Mutating a minibinder against a Bacteroidales thioredoxin domain protein

The target is a thioredoxin domain-containing protein from Bacteroidales.

Target sequence: MKTLRYLLLFTASLTIASCQGKVNSQANDSSDKNSGSPVTIYYFHGEHRCPTCLAIEKETKTTFEVNLSKEAEAGTVEFEVINADEAKNQALCEKYGVYGSTLLLVKGNKTVNLTNMAFSNARRNPDQFREELANEVKKLIKG

Starting binder sequence: VIIIIIKYLYYRIMMRIYEYKYRYYERLIKRNNDDYYYDYYYYYEFKYEQYYSLYRKYEFKLRKLLKKALA

Co-folded model of the target and the binder:
């Protein structure tokens, strides 16, 4: 009963979602090229923001701004924080099979899921987290 | 029709299983709120998020199934 009531409310919101006509600017999917494609660091979070979830976002941002500052300035690395519970982000979440808290690196068709490492280290071993994240990003840049 | 009913029931069952699991870890988190620096606390947070994500996955599948059935 509660689940059905929530679905009805979401259905009404989906009707309004047609107002979110987000233009999908990605016109061409050149799936087999890793050169020239930036590495995007995605941190997906839900509406529930646990202390470790907040630490992951904070330390990932620090890694992007400090450890990867050259790559960020060059446009070789990008950082996006995505609320996975927002309707406007459903298509992106479905694309990567993400439905909650996830740290994901994407370059073209390659993905690296670092969620387990992030939960293990971001709060407890932040220096190790930043080093490992930066290394994984740089490794993905090389291909 | 029968395939749709089977999928509906399957998604509902999976949602109930994963809801039970994420609520279990939610209770462990609340019970250990004062100890959030300990190793087991971050593990409970991770399991909560993992099972909540799985619950959401099947919620999306159910929503898509119902939208398709009504179209």
């Amino acid at each position: 009963m509660k689940t059905l009531r929530y679905l009805l409310l979401f259905t009404a919101s989906l009707t309004i979602a047609s107002c979110q006509g987000k233009v999908n600017s990605q016109a061409n999917d050149s799936s087999d090229k890793n050169s020239g494609s930036p590495v995007t660091i995605y941190y997906f979070h839900g509406e529930h923001r646990c202390p470790t979830c907040l630490a992951i976002e904070k330390e990932t941002k620090t890694t992007f701004e400090v450890n990867l500052s050259k790559e960020a300035e060059a446009g070789t690395v990008e950082f996006e924080v995505i609320n996975a519970d927002e309707a406007k982000n459903q298509a992106l979440c479905e694309k990567y099979g993400v439905y909650g808290s996830t740290l994901l690196l994407v370059k073209g068709n390659k993905t690296v899921n670092l969620t387990n490492m992030a939960f293990s280290n971001a709060r407890r071993n932040p220096d190790q987290f930043r080093e490992e994240l930066a290394n994984e990003v740089k490794k993905l840049i090389k291909g | 029709v029968i395939i749709i009913i089977i999928k509906y029931l399957y998604y509902r069952i999976m949602m109930r299983i994963y809801e039970y699991k994420y609520r279990y870890y939610e209770r462990l988190i609340k019970r250990n709120n004062d100890d959030y620096y300990y190793d087991y606390y971050y593990y409970y947070e991770f399991k909560y998020e993992q099972y909540y994500s799985l619950y959401r996955k099947y919620e999306f599948k159910l929503r898509k199934l119902l939208k398709k059935a009504l179209a």

Every structure and outcome here is a computed prediction, not a laboratory measurement.

1. F46D is predicted to bind worse than the starting design. The binder's Phe46, on its second helix, rests against the target's Asn116 and Phe119. With aspartate there, the binder cannot be placed reliably, probably because a short, charged side chain is a poor partner for an aromatic ring. The starting sequence remains the working design.

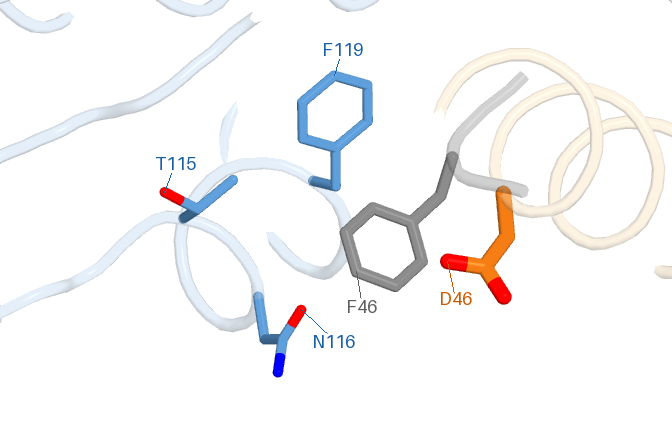
F46D beside the target's Thr115, Asn116 and Phe119, with the old side chain gray, the new one orange and target residues blue. These views use one predicted model apiece and draw its polar contacts as dashes; the text counts only contacts that most of the models share.

2. E45Q+F46R scores about level with the working design and is not kept. Binder Gln45 still meets target Cys50 and Thr52 but lacks glutamate's salt bridge to target Arg123. Binder Arg46 lies against target Phe119 and hydrogen-bonds to Asn116, and the pose shifts. Arginine's long stem may partly stand in for a ring.

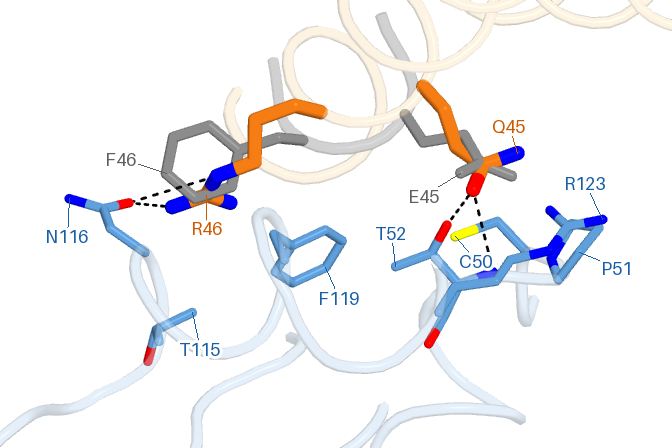
E45Q+F46R with the target's Cys50, Thr52, Asn116, Phe119 and Arg123.

3. D39Y+F46Q+R63K is predicted to weaken binding. It removes binder Asp39's salt bridge to target Arg124 and the ring facing target Phe119, while binder Arg63 only grazes target Gln90 to begin with. No dependable pose emerges. The first two mutations seem the likelier causes, but their effects cannot be separated.

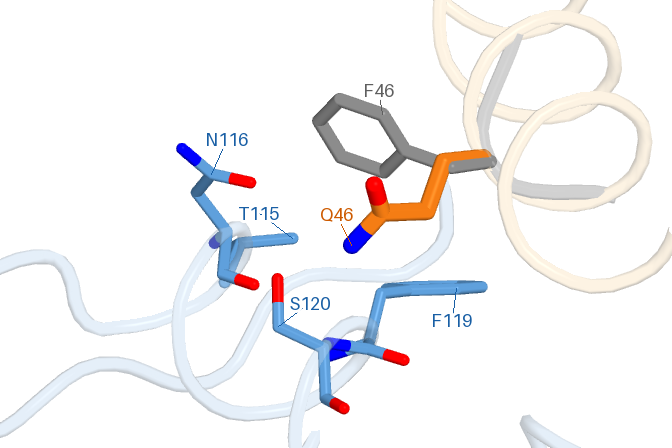
F46Q, laid onto the earlier pose, near the target's Asn116, Phe119 and Ser120.

4. E49K+Y52V scores far below the working design. Binder Glu49 touches the target's Cys53, Ser101 and Phe119 and hydrogen-bonds to the serine, whereas binder Tyr52 hardly reaches target Asp85. The variant's placement is uncertain. A long, positive lysine may fit badly at position 49, and valine may also unsettle the helix.

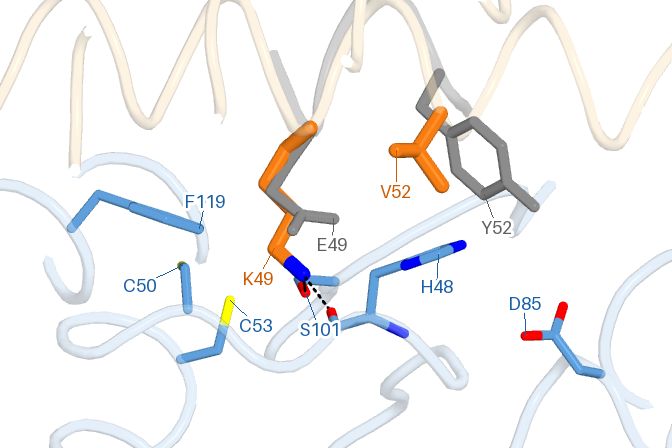
E49K+Y52V with the target's His48, Cys53, Asp85, Ser101 and Phe119.

5. Y36D+S53K is computed to be unfavorable. Binder Tyr36 contacts target Arg123, and binder Ser53 sits against target Tyr99 while hydrogen-bonding to the backbone of Gly100. The variant has no trustworthy pose, but such a close approach to a target loop plausibly leaves little room for lysine.

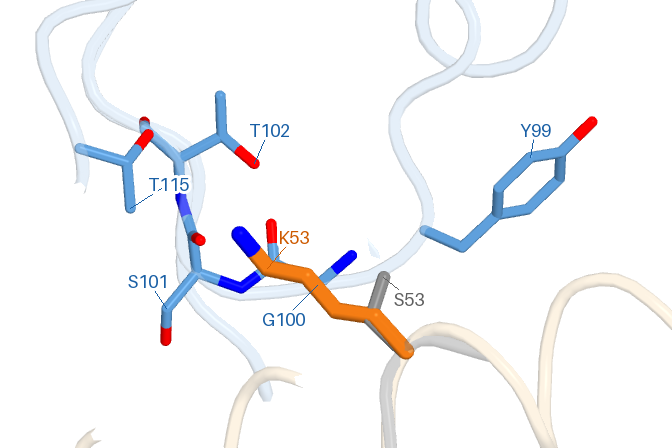
S53K, laid onto the earlier pose, beside the target's Tyr99, Gly100 and Ser101.

6. Y41H is predicted to improve binding and gives the new working design. Tyrosine and histidine at this second-helix position both merely brush target Arg123, and binder Tyr36 loses its backbone hydrogen bond to that arginine. The gain belongs to this single mutation, though the contacts do not explain it.

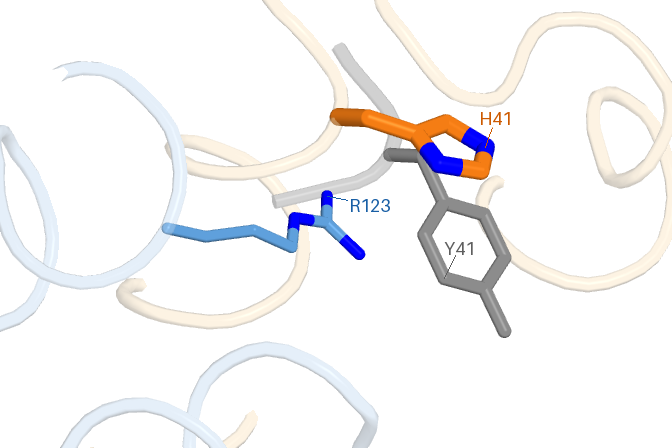
Y41H next to the target's Arg123.

7. Y42L+F60I scores above the working design, and both mutations are carried forward. Binder Leu42 gives up tyrosine's contacts with target Phe119 and Ser120 and lies against Arg123 and Arg124. Binder Ile60 keeps target Tyr99 but leaves Gln90 and Glu94. The pose shifts, and binder His41 now hydrogen-bonds to target Arg123. Smaller side chains may let the helix settle more comfortably.

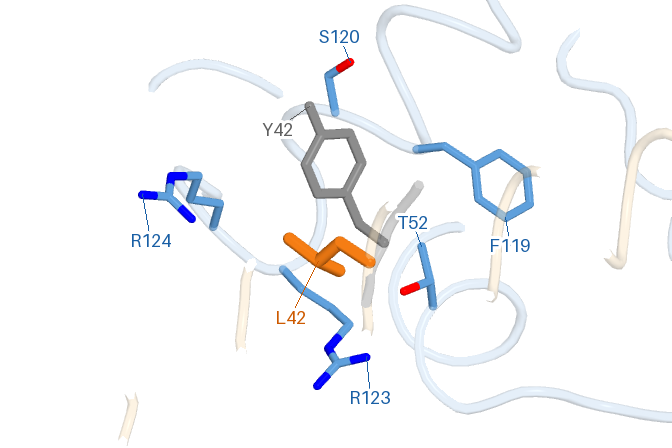
Y42L among the target's Phe119, Ser120, Arg123 and Arg124.

8. R23E+R56E is predicted to bind far worse. Binder Arg23, on the first helix, has no lasting target contact, but binder Arg56 forms a salt bridge with target Asp85 and leans on Tyr99. The variant cannot be positioned with confidence. Repulsion between the new Glu56 and target Asp85 is a likely cause, although the other charge reversal may contribute.

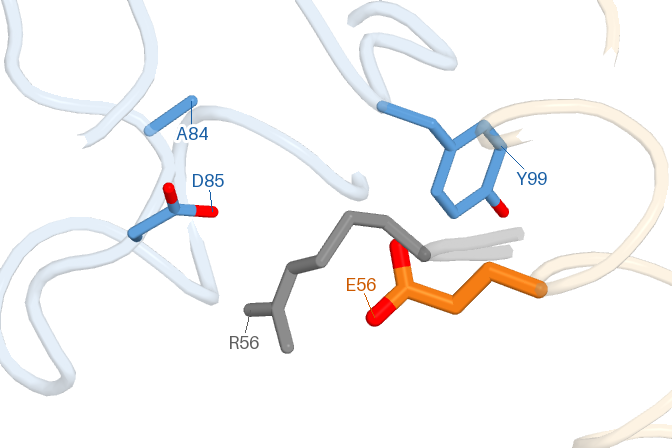
R56E with the target's Ala84, Asp85 and Tyr99.

9. Y38F+D39E is computed to be favorable and becomes the working design. Binder Phe38 touches both target Arg123 and Arg124, where tyrosine reaches only the latter, and binder Glu39 preserves the salt bridge to Arg124. Elsewhere, binder Tyr22 picks up target Cys50, and binder His41 meets target Pro51. Glutamate's longer reach and greater liking for helices may both help.

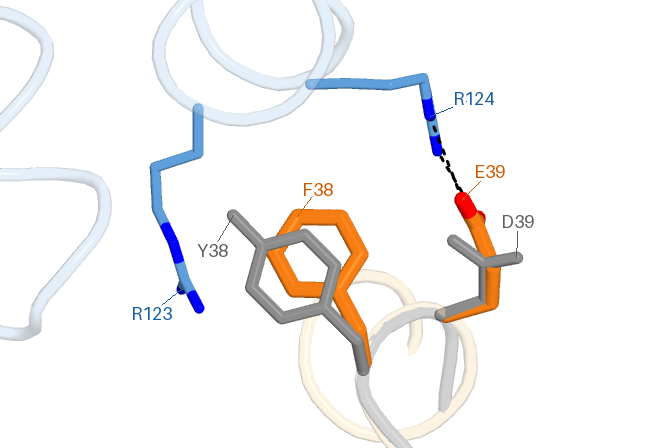
Y38F+D39E by the target's Arg123 and Arg124, with the old binder laid onto the new pose.

10. I4V+Y48W is predicted to impair binding. Binder Trp48 contacts only target His48, just as tyrosine does, and position 4 on the first helix has no regular target partner. Despite some new contacts elsewhere, binder Tyr22 loses target Cys50 and binder His41 loses its links to target Pro51 and Arg123. Either mutation could be responsible, and neither is kept.

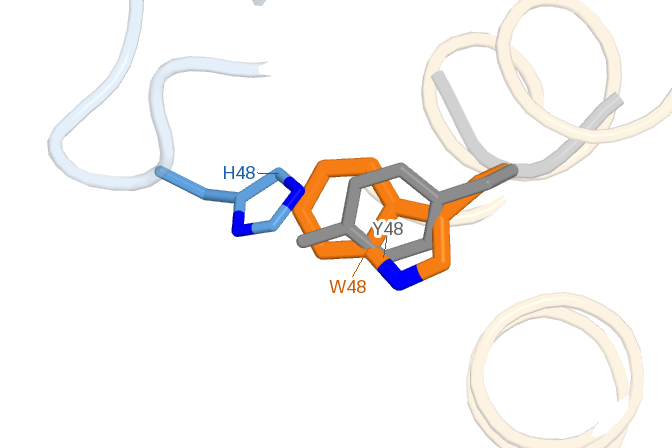
Y48W against the target's His48.

11. I13W+F38W+I60H scores below the working design. Binder Trp13 makes no persistent target contact, Trp38 retains the target's Arg123 and Arg124, and His60 adds target Gln90 to Tyr99. In the shifted pose, binder Asp35 takes over from Glu39 in the salt bridge to target Arg124. Extra bulk at 38 or polarity at 60 might disturb the fit.

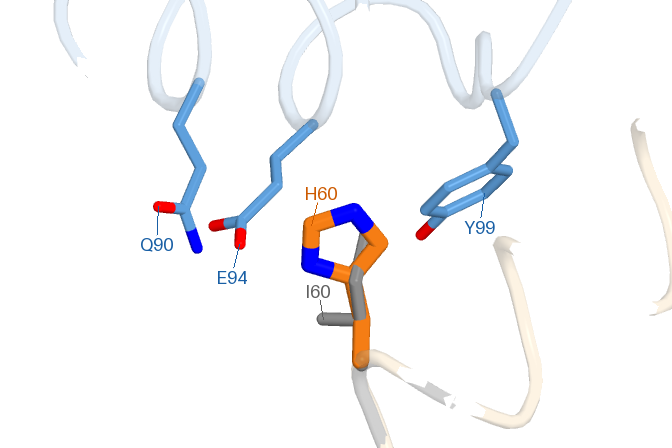
I60H with the target's Gln90, Glu94 and Tyr99.

12. F46Y+Y48W+E49A is predicted to strengthen binding, and all three mutations join the working design. Binder Tyr46 holds on to target Asn116 and Phe119. Binder Ala49 gives up glutamate's hydrogen bonds to target His48 and Ser101, touching only Phe119, while binder Trp48 spreads across target His48, Arg49 and Cys50. Since the same tryptophan reaches only His48 in variant 10, a smaller neighbor may be what lets it cover this loop.

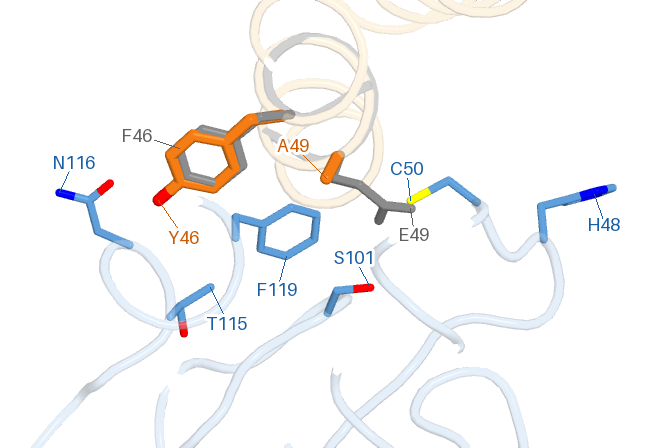
F46Y+E49A with the target's His48, Cys50, Ser101, Asn116 and Phe119.

13. I6R+D34M+Y36E is predicted to bind worse. Met34, in a binder loop, gains a contact with target Pro51, while positions 6 and 36 have no consistent target partner. However, binder Tyr22 leaves target Cys50, and hydrogen bonds vanish from binder His41 to target Arg123 and from binder Glu45 to the target's Thr52 backbone. These losses may outweigh the additions.

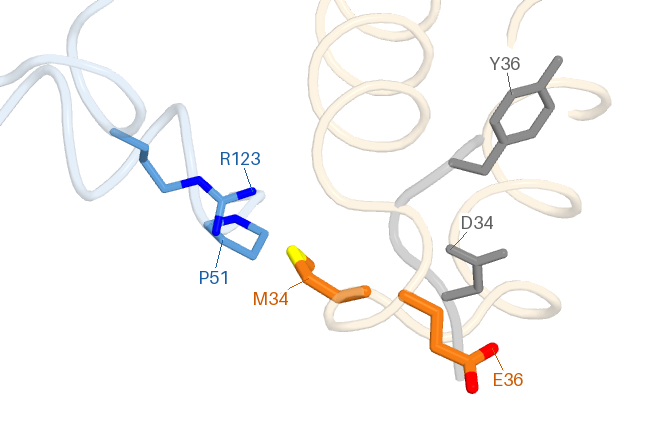
D34M+Y36E with the target's Pro51 and Arg123, the old binder laid onto the new pose.

14. V1M+K21L is computed to be strongly unfavorable. Neither the binder's first residue nor position 21 on its first helix steadily touches the target, before or after. Yet binder Tyr22, His41 and Trp48 lose interactions with target Cys50, Arg123 and Arg49, respectively. The effect appears indirect, and the contacts do not reveal how it arises.

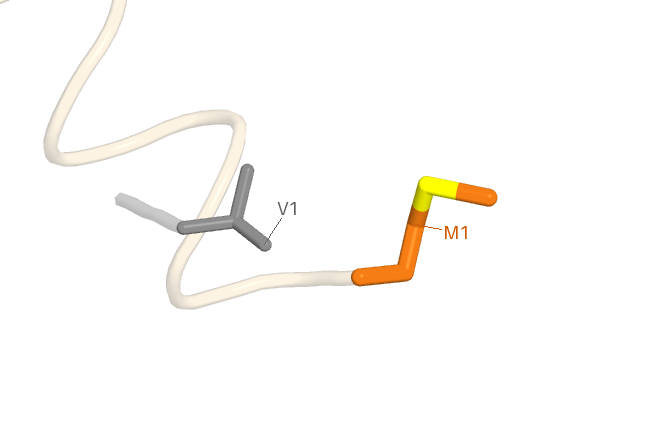
V1M, with the old binder laid onto the new pose and no target residue near enough to draw.

15. I3E+Y43D scores far below the working design. Both binder positions, one on each helix, lack stable target contacts. Even so, binder Tyr22 parts from target Cys50, binder Trp48 from target Arg49, and binder Glu45 from the target's Thr52 backbone. Replacing large, mostly nonpolar side chains with acids may disturb the binder's own fold.

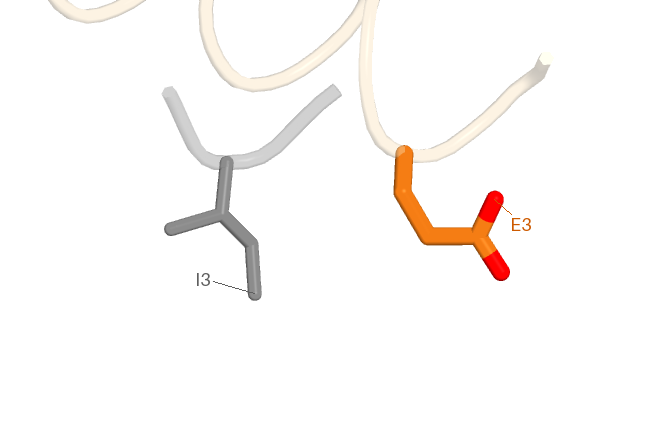
I3E, with the old binder laid onto the new pose and no target residue close enough to show.

16. L42I+I60Y is predicted to weaken binding sharply. Binder Ile42 still meets target Arg124, and binder Tyr60 spans target Gln90, Glu94 and Tyr99, even hydrogen-bonding to the glutamate. Meanwhile, binder Tyr22, His41 and Trp48 lose the same interactions as in variant 14. A large ring at 60 or a beta-branched residue at 42 may gain locally, or hold its place, at the expense of the wider interface.

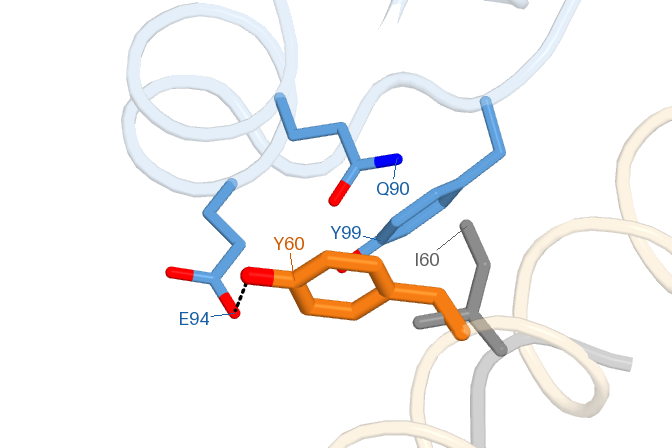
I60Y beside the target's Gln90, Glu94 and Tyr99.

17. N32Y+E39D+W48F is predicted to bind much worse, so the working design stands. Binder Tyr32 finds no lasting target partner, and Asp39 maintains the salt bridge to target Arg124. Binder Phe48 keeps target His48 but drops Arg49 and Cys50, and as the pose shifts, binder Tyr52 leaves target Gly46. Poorer coverage of that loop is a plausible cause, though the shorter acid may also matter.

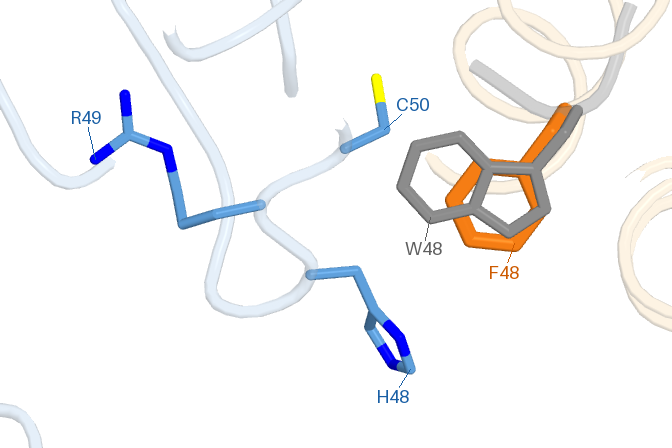
W48F with the target's His48, Arg49 and Cys50.

The best design overall is variant 12, which carries Y38F+D39E+Y41H+Y42L+F46Y+Y48W+E49A+F60I. It is predicted to bind far better than the start, and its interface is modelled with confidence.

Final binder sequence: VIIIIIKYLYYRIMMRIYEYKYRYYERLIKRNNDDYYFEYHLYYEYKWAQYYSLYRKYEIKLRKLLKKALA

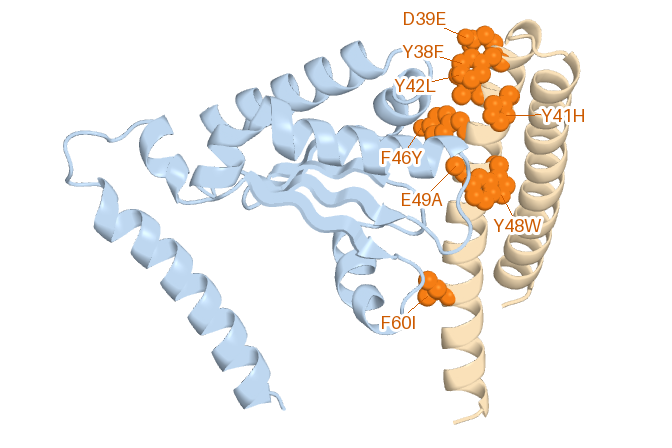
The whole final complex, with the target pale blue, the binder pale orange and side chains that differ from the start as orange spheres.

Against this target, the predictions favor an interface carried almost entirely by the binder's second helix. Near its beginning, Phe38, Glu39, His41 and Leu42 offer the target's Arg123 and Arg124 nonpolar surface, a negative charge and a hydrogen bond. Binder Glu45 links target Thr52 and Arg123, although glutamine is tolerated there alongside F46R.

In the middle, they favor an aromatic residue at binder position 46 against target Phe119, and tryptophan at 48 together with alanine at 49 to cover the target loop from His48 to Cys50. Binder Tyr52 and the small Ser53 hydrogen-bond to the target backbone. Farther along, binder Arg56 and Lys64 pair with target Asp85 and Glu94, while binder Lys57 and a compact Ile60 rest on target Tyr99.

The predictions disfavor aspartate or glutamine at binder position 46, lysine at 49 or 53, an acid at 56, and histidine or tyrosine at 60. Most of these preferences are inferred from combined mutations. They also argue for care away from the interface, where mutations can be very costly in predicted binding, and for preserving the contact between binder Tyr22 and target Cys50, which, once formed, is lost in every variant that scores lower.